Target, a polymerase nucleotidyl transferase domain-containing protein from the Patescibacteria group: MAAKIHLDQALLSQVRHYQENLTNAGIKARLIIFGSQAKKKAKPWSDIDVCVVSDIFGKNRHTERVRLMRLTDEISLDIEPHPYHPKDLADKWDPLAQEIRKYGVAWREAAP

Starting design, a 63-residue minibinder: SEEEFQKYVAIYAEKAEEEGVSEESFEDMVSIVREEAEKNGLDDEDFPQIFGVLFDLAVLDDN

The predicted pose of the binder on its target:
């Protein structure tokens, strides 16, 4: 319990910090954690896969991802952001969207 | 199929009322699923996953 609680708090702290960075940059987004962190298979070197969902995305995923990567500065764990428009999460032919739909965990900010 | 789509619309309409999801957010969600179904066809297995993730986002938006 203690080790699991400590790991969960570290994850929550990093995700909260990232959401604060997004908000300060004027990006209103909802976050879904997925990948090895969502499956509880994370290794010490694992990245945190975060689906960043906003209506402003869906035009050019590469440019949008570069923008999101610049907002991971000063976060001690490696966040791997993935920009999605809500429509893109419904795409049955996108394998990453398939994984997010199956295994993703919507992150809810805890009250301050 | 249209029958399965409407089944899930009804299920999530009830969930939207229970979870405080606005009519606007719910209709946006349904519109997204309908568009994907028309573009690419959706199997019955696809509906619970797609409705599920979009509903979770709608709950976050409205709460």
């Amino acid at each position: 319990m203690a080790a699991k609680i400590h790991l969960d708090q570290a994850l929550l702290s990093q995700v909260r910090h990232y959401q604060e960075n997004l908000t300060n940059a004027g990006i209103k987004a909802r976050l879904i954690i997925f990948g090895s962190q969502a499956k509880k298979k994370a290794k010490p070197w694992s990245d945190i896969d975060v689906c960043v969902v906003s209506d402003i995305f869906g035009k050019n995923r590469h440019t949008e991802r570069v923008r999101l990567m610049r907002l991971t500065d000063e976060i001690s764990l490696d966040i791997e952001p993935h920009p999605y428009h809500p429509k893109d999460l419904a795409d049955k032919w996108d394998p990453l969207a398939q994984e997010i739909r199956k295994y993703g965990v919507a992150w809810r900010e805890a009250a301050p | 199929s249209e029958e399965e789509f409407q089944k899930y619309v009804a299920i999530y309409a009830e969930k939207a009322e229970e979870e405080g999801v606005s009519e606007e957010s719910f209709e946006d969600m349904v519109s997204i699923v309908r568009e994907e179904a028309e573009k690419n066809g959706l199997d019955d297995e696809d509906f619970p996953q797609i409705f599920g993730v979009l509903f979770d986002l709608a709950v976050l938006d409205d709460n």

The site centers on target residues P86 to W93, which run from a helix into a loop. It extends to R101 and K102 in another helix, R30, I32 and V53 in strands, and a loop carrying R108. The binder meets this largely basic and hydrophobic surface with helix 2, helix 3 and the loop between them. All structures are modeled, and the effects on binding are computed estimates that no experiment has tested. Each design is compared with the template, the best design up to that point, and every substitution is in the binder.

D62S replaces an aspartate at the end of helix 3 that has no stable contact with the target. The design ranks level with the template, which is retained. The serine makes no stable contact either, and binder N40 stops touching target K92. The charge at position 62 appears to matter little.

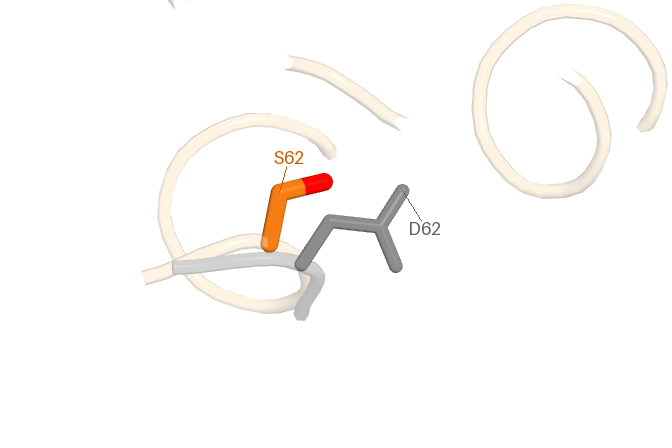
D62S, with no target residue near enough to draw; in the close-ups, the old side chain is gray, the new one orange and target residues blue. Throughout, dashed lines are the polar contacts of just the one model drawn; the description keeps to bonds found in a majority of the models.

Q49F puts an aromatic ring in place of a helix 3 glutamine that rests against target K102. The result is a much poorer predicted binder. Its placement on the target is too uncertain for new contacts to be assigned. A large, wholly nonpolar ring may be hard to accommodate beside the charged target residues R101 and K102.

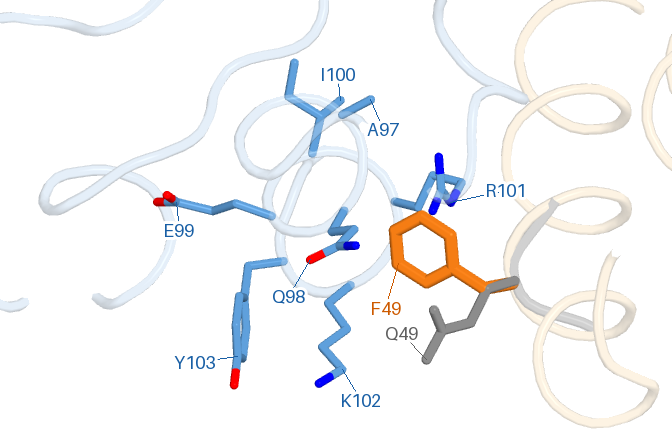
Q49F overlaid on the template's pose, with target residues A97 to Y103, including R101 and K102.

One turn along helix 3, V53D changes a valine that lies against target R101. This design ranks far worse, and modeling yields no reliable binding arrangement. Although aspartate could in principle pair with arginine, the valine probably serves as a nonpolar partner for the arginine's hydrocarbon stem. A carboxylate there would be costly to remove from water.

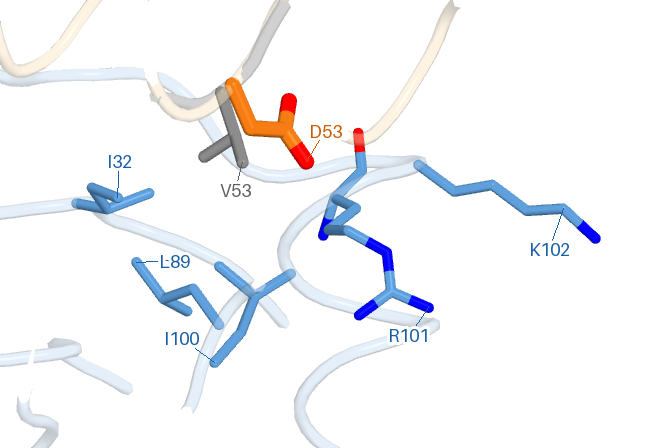
V53D overlaid on the template's pose, with target I32, L89, I100, R101 and K102.

P48K exchanges a proline early in helix 3 that makes no lasting contact with the target. The design is a better predicted binder and becomes the template. The lysine also stays clear of the target, but the contacts around target K92 shift: binder D46 adds close packing to its salt bridge, while N40 loses its contact and D43 its salt bridge. The benefit is presumably indirect. Lysine restores a backbone hydrogen-bond donor and adds positive charge to a very acidic binder, either of which could stabilize the fold.

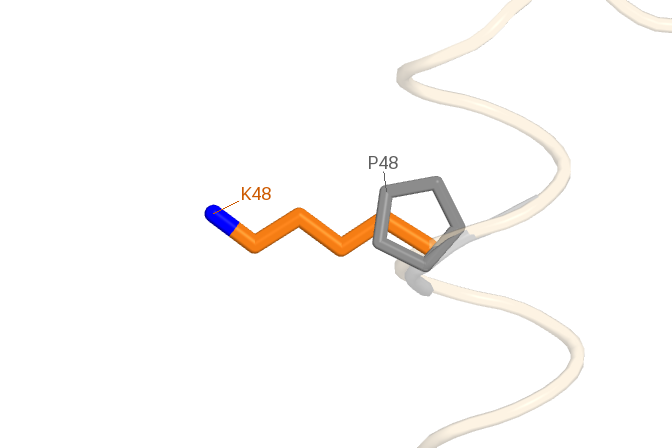
P48K, with no target residue near enough to draw.

D46Y acts on the helix 3 aspartate that lies along target K92 and forms a salt bridge with it. The ranking is essentially unchanged, and the substitution is not kept. The tyrosine hydrogen-bonds to the backbone of target A90 and contacts K92 and R101. Binder N40 gains contacts with target K92 and W93, and binder Q49 with R101, while binder L54 leaves target P86. These gains may simply balance the losses, which include the salt bridge.

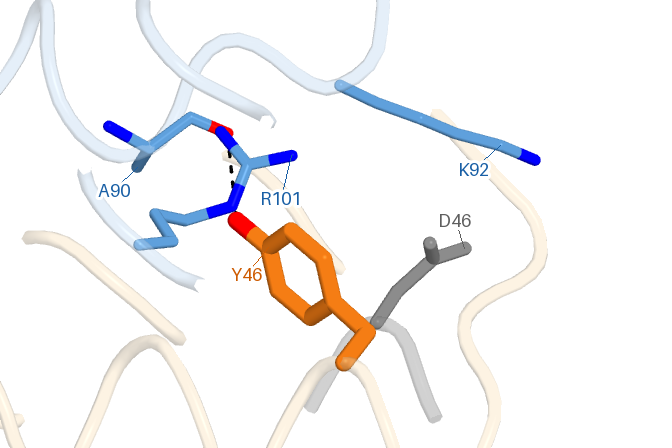
D46Y with target A90, K92 and R101.

Q49H alters a glutamine that, in the current template, only grazes target R101 and K102. Predicted binding is about the same, so the template stands. The histidine settles against K102. Taken with Q49F, this suggests that the position can hold a ring if it is compact and polar, as would suit a charged edge of the site.

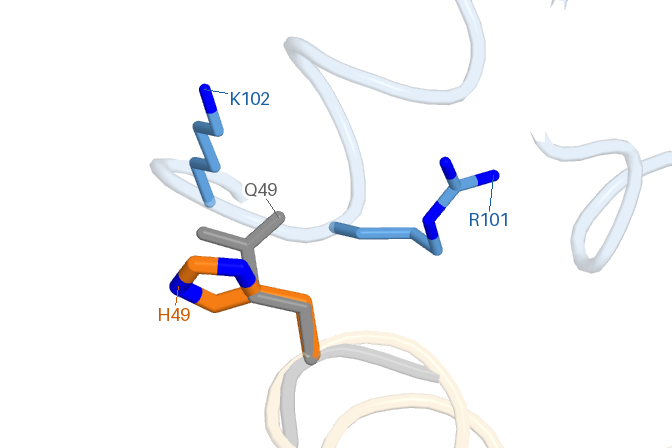
Q49H with target R101 and K102.

In the loop between helices 2 and 3, L42E replaces a leucine that contacts target K92. The design ranks much worse. The glutamate still touches K92 but forms no salt bridge, and binder G41 loses its backbone hydrogen bond to that lysine, although binder N40 gains a hydrogen bond to target W93. The leucine probably helps hold the loop in shape around K92, a role that a charged side chain fills poorly.

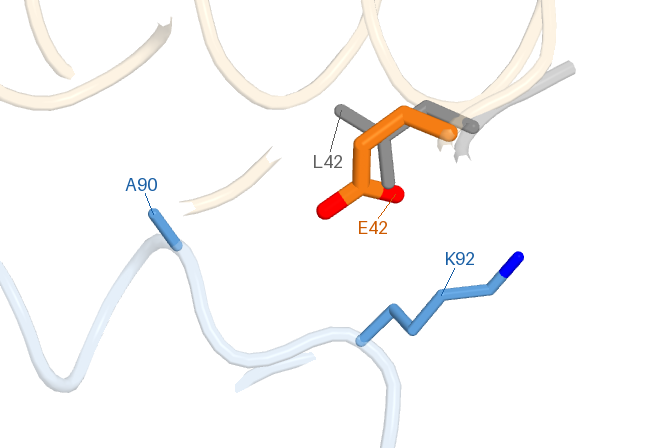
L42E with target A90 and K92.

L54Y enlarges a helix 3 leucine that sits against target P86. A far poorer predicted binder results. The tyrosine itself makes extensive contact, hydrogen-bonding to the backbone of target P86, K87 and A90 and touching P86, L89 and A90. Elsewhere, binder N40 gains target W93 and binder L60 gains A106. However, binder I32 separates from target P86, binder L57 from target V53, and binder L60 from target R30. The larger ring seems to secure its own contacts by displacing its neighbors.

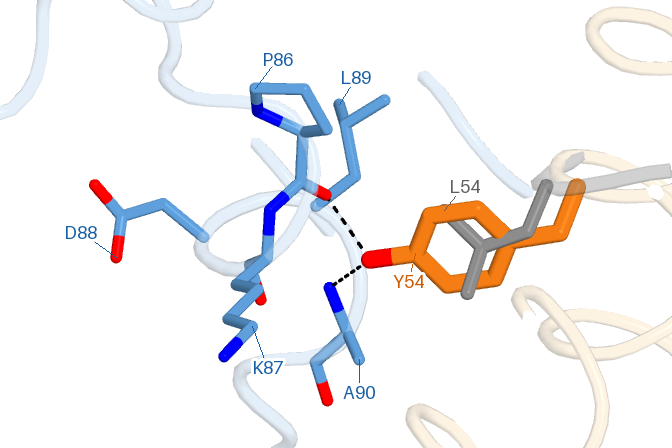
L54Y with target P86, K87, D88, L89 and A90.

E36I changes a helix 2 glutamate that contacts target A90 and D91 and hydrogen-bonds to the backbone of K92, with its negative charge close to that of D91. The design ranks far below the template. Isoleucine keeps only the A90 contact, and binder I32, N40 and L42 lose their packing with target P86, W93 and K92, respectively. Any relief of charge repulsion is apparently outweighed by the loss of reach and of the hydrogen bond.

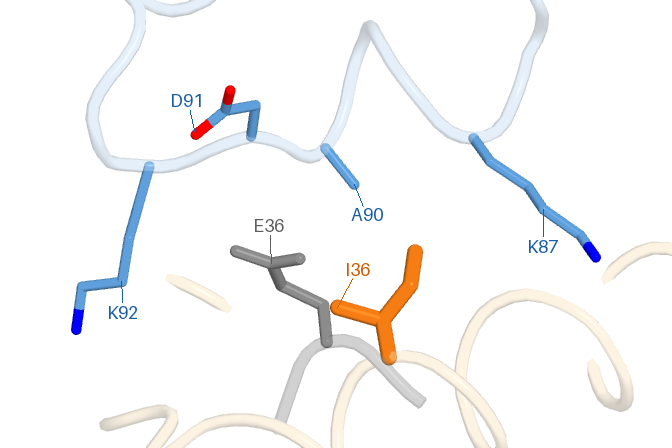
E36I with target K87, A90, D91 and K92.

E36D shortens the same glutamate by one methylene group, keeping its charge beside target A90, D91 and K92. Predicted binding is much poorer. The aspartate only brushes A90 and K92 and makes no hydrogen bond to the K92 backbone. Binder I32 loses target P86, although binder N40 gains target W93 and binder V53 gains target L89. Charge alone is evidently insufficient, and the carboxylate probably needs the full length of glutamate to reach the backbone.

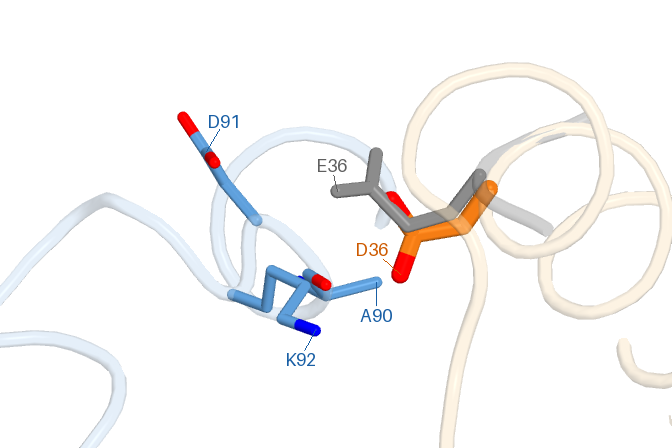
E36D with target A90, D91 and K92.

N63W replaces the C-terminal asparagine, which is in marginal contact with target R108. This design ranks worse. The tryptophan finds no stable partner, and the rest of the interface is unchanged. The contacts offer little explanation, though a large hydrophobic group left exposed on a flexible terminus may be unfavorable.

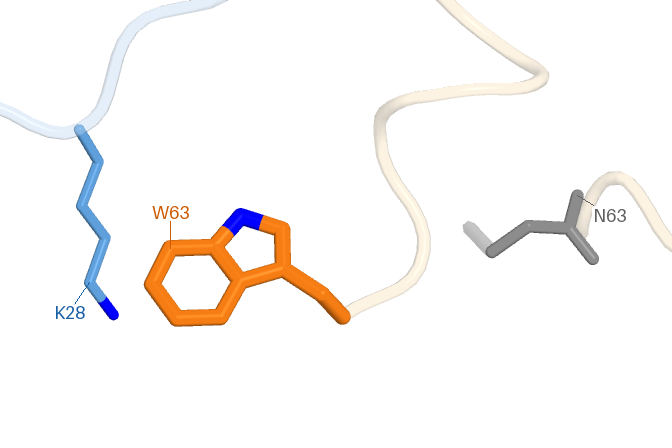
N63W with target K28, showing the previous binder overlaid on the new pose.

E4L changes a glutamate in helix 1 that has no stable contact with the target. The design ranks better and is adopted as the template, now carrying E4L+P48K. The leucine also lies outside the interface. The only new contact, a hydrogen bond from binder N40 to target W93, also appears in several poorer predicted binders and is unlikely to explain the gain alone. Leucine's high helix propensity, or the removal of a negative charge from an acidic stretch, may help the binder's fold.

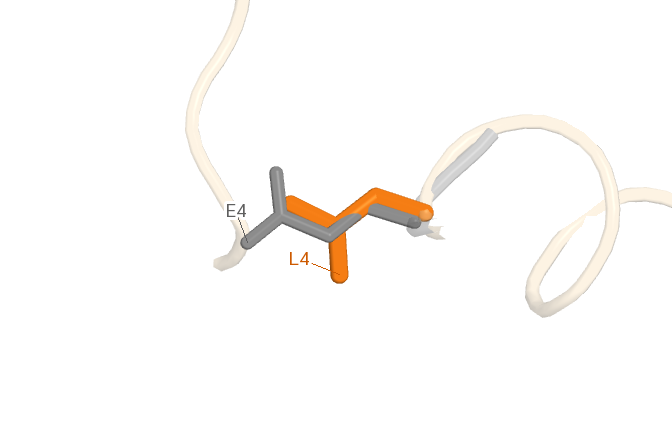
E4L, with no target residue near enough to draw.

L54Y is next applied to this template, in which the leucine still contacts target P86. The design ranks far worse, as it did before. The tyrosine forms the same hydrogen bonds and packing, and binder N63 gains a backbone hydrogen bond to target R108. Binder I32, L57 and L60 again lose target P86, V53 and R30, respectively. The recurrence supports the inference that tyrosine is too large for this position.

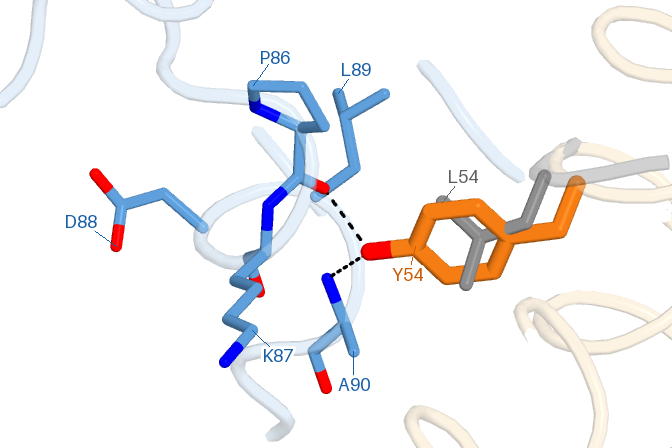
L54Y in the E4L+P48K template, with target P86, K87, D88, L89 and A90.

D46N neutralizes the aspartate that contacts target K92 and pairs with its charge. The design is neither a better nor a poorer predicted binder, and it is not carried forward. The asparagine has only slight contact with K92, while binder N40 gains a backbone hydrogen bond to that residue. Since D46Y is also neutral, the salt bridge seems dispensable, perhaps because other interactions with K92 can compensate.

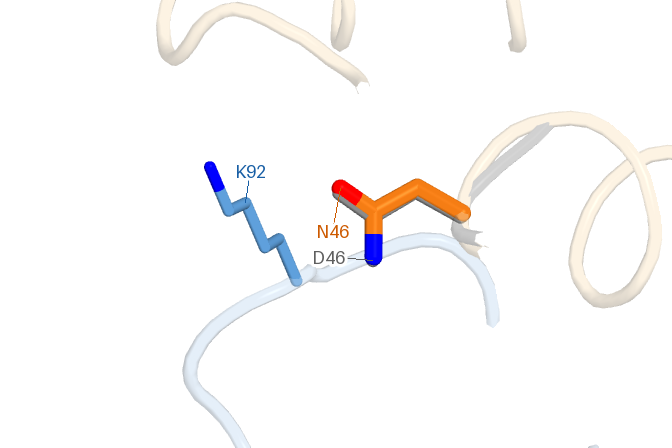
D46N with target K92.

I50Y replaces a helix 3 isoleucine that touches both target A90 and R101. The substitution gives a much poorer predicted binder. The tyrosine retains both contacts and adds hydrogen bonds to R101 and to the backbone of A90 and K92, and binder N40 gains contact with K92. Against this, binder E36 loses its packing with target D91, and binder L42 and D46 lose theirs with K92. As at position 54, the added bulk appears to disturb the surrounding fit.

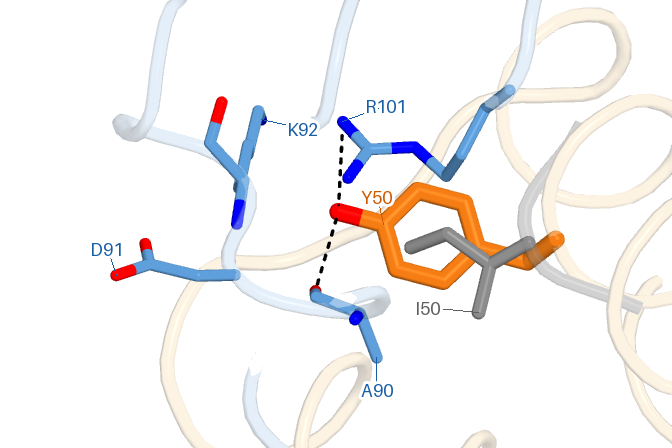
I50Y with target A90, D91, K92 and R101.

E36F introduces an aromatic ring in place of the glutamate that contacts target A90 and D91 and bonds to the K92 backbone. The design ranks much worse. Phenylalanine preserves the A90 and D91 contacts but cannot make the hydrogen bond, and binder I32 and L42 part from target P86 and K92, respectively. The rigid ring probably compounds the missing bond by shifting nearby residues.

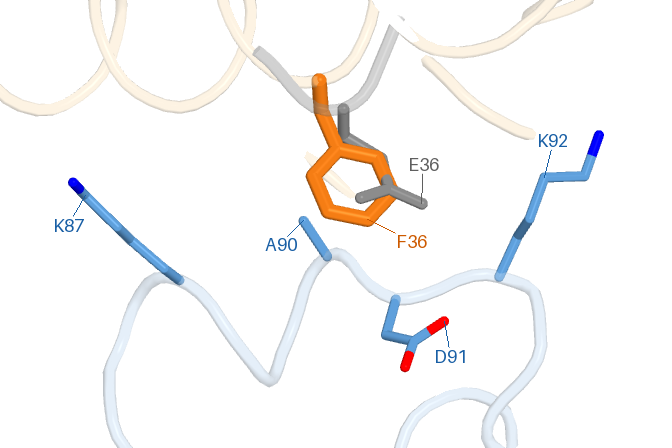
E36F with target K87, A90, D91 and K92.

E36M exchanges that glutamate, with its contacts to target A90, D91 and K92, for an uncharged side chain of similar length. This is a poorer predicted binder, though by less than the other variants at this position. Methionine maintains the A90 and D91 contacts, and the neighboring contacts survive, but the hydrogen bond is absent. The series suggests that a long, flexible side chain preserves the fit, while glutamate's bond to the K92 backbone adds a further benefit.

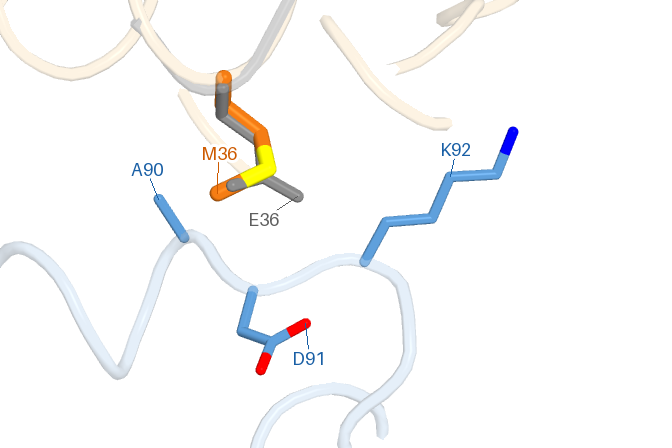
E36M with target A90, D91 and K92.

The best design overall is E4L+P48K, which ranks far better than the starting design and has a confidently modeled interface. Neither substituted residue makes stable contact with the target.

Final sequence: SEELFQKYVAIYAEKAEEEGVSEESFEDMVSIVREEAEKNGLDDEDFKQIFGVLFDLAVLDDN

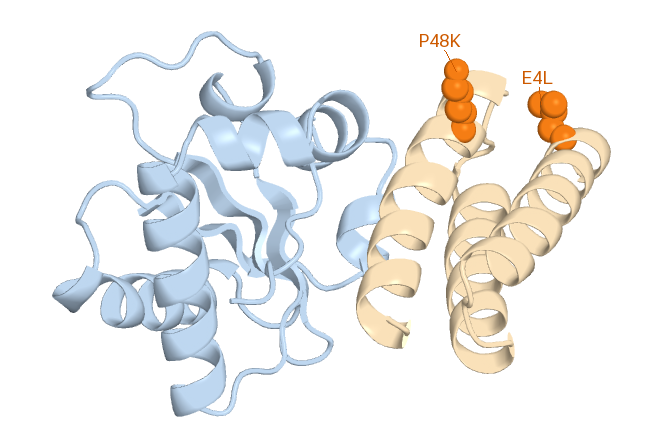
The final complex, with the target in pale blue, the binder in pale orange and the side chains that differ from the start as orange spheres.

For this target, the predictions favor a binder with moderately sized aliphatic side chains at the center of the interface: I50 against target A90 and R101, V53 against R101, and L54 against P86. They also favor L42 beside target K92, and a glutamate at binder position 36, long enough to hydrogen-bond to the K92 backbone despite the nearby D91. Other modeled contacts remain unprobed by substitution: binder I32 and E35 with target P86 and K87, N40 with W93, and L57, L60 and D61 with the patch formed by target R30, I32, V53 and R108.

The binder's periphery is more tolerant, accepting aspartate, asparagine or tyrosine at 46, glutamine or histidine at 49, and aspartate or serine at 62. The predictions disfavor acidic residues at 42 and 53, phenylalanine at 49, tryptophan at 63, every tested replacement of E36, and tyrosine at 50 or 54, where new hydrogen bonds come at the expense of neighboring contacts. They favor keeping the central contacts intact and seeking gains outside the interface, as with leucine at 4 and lysine at 48.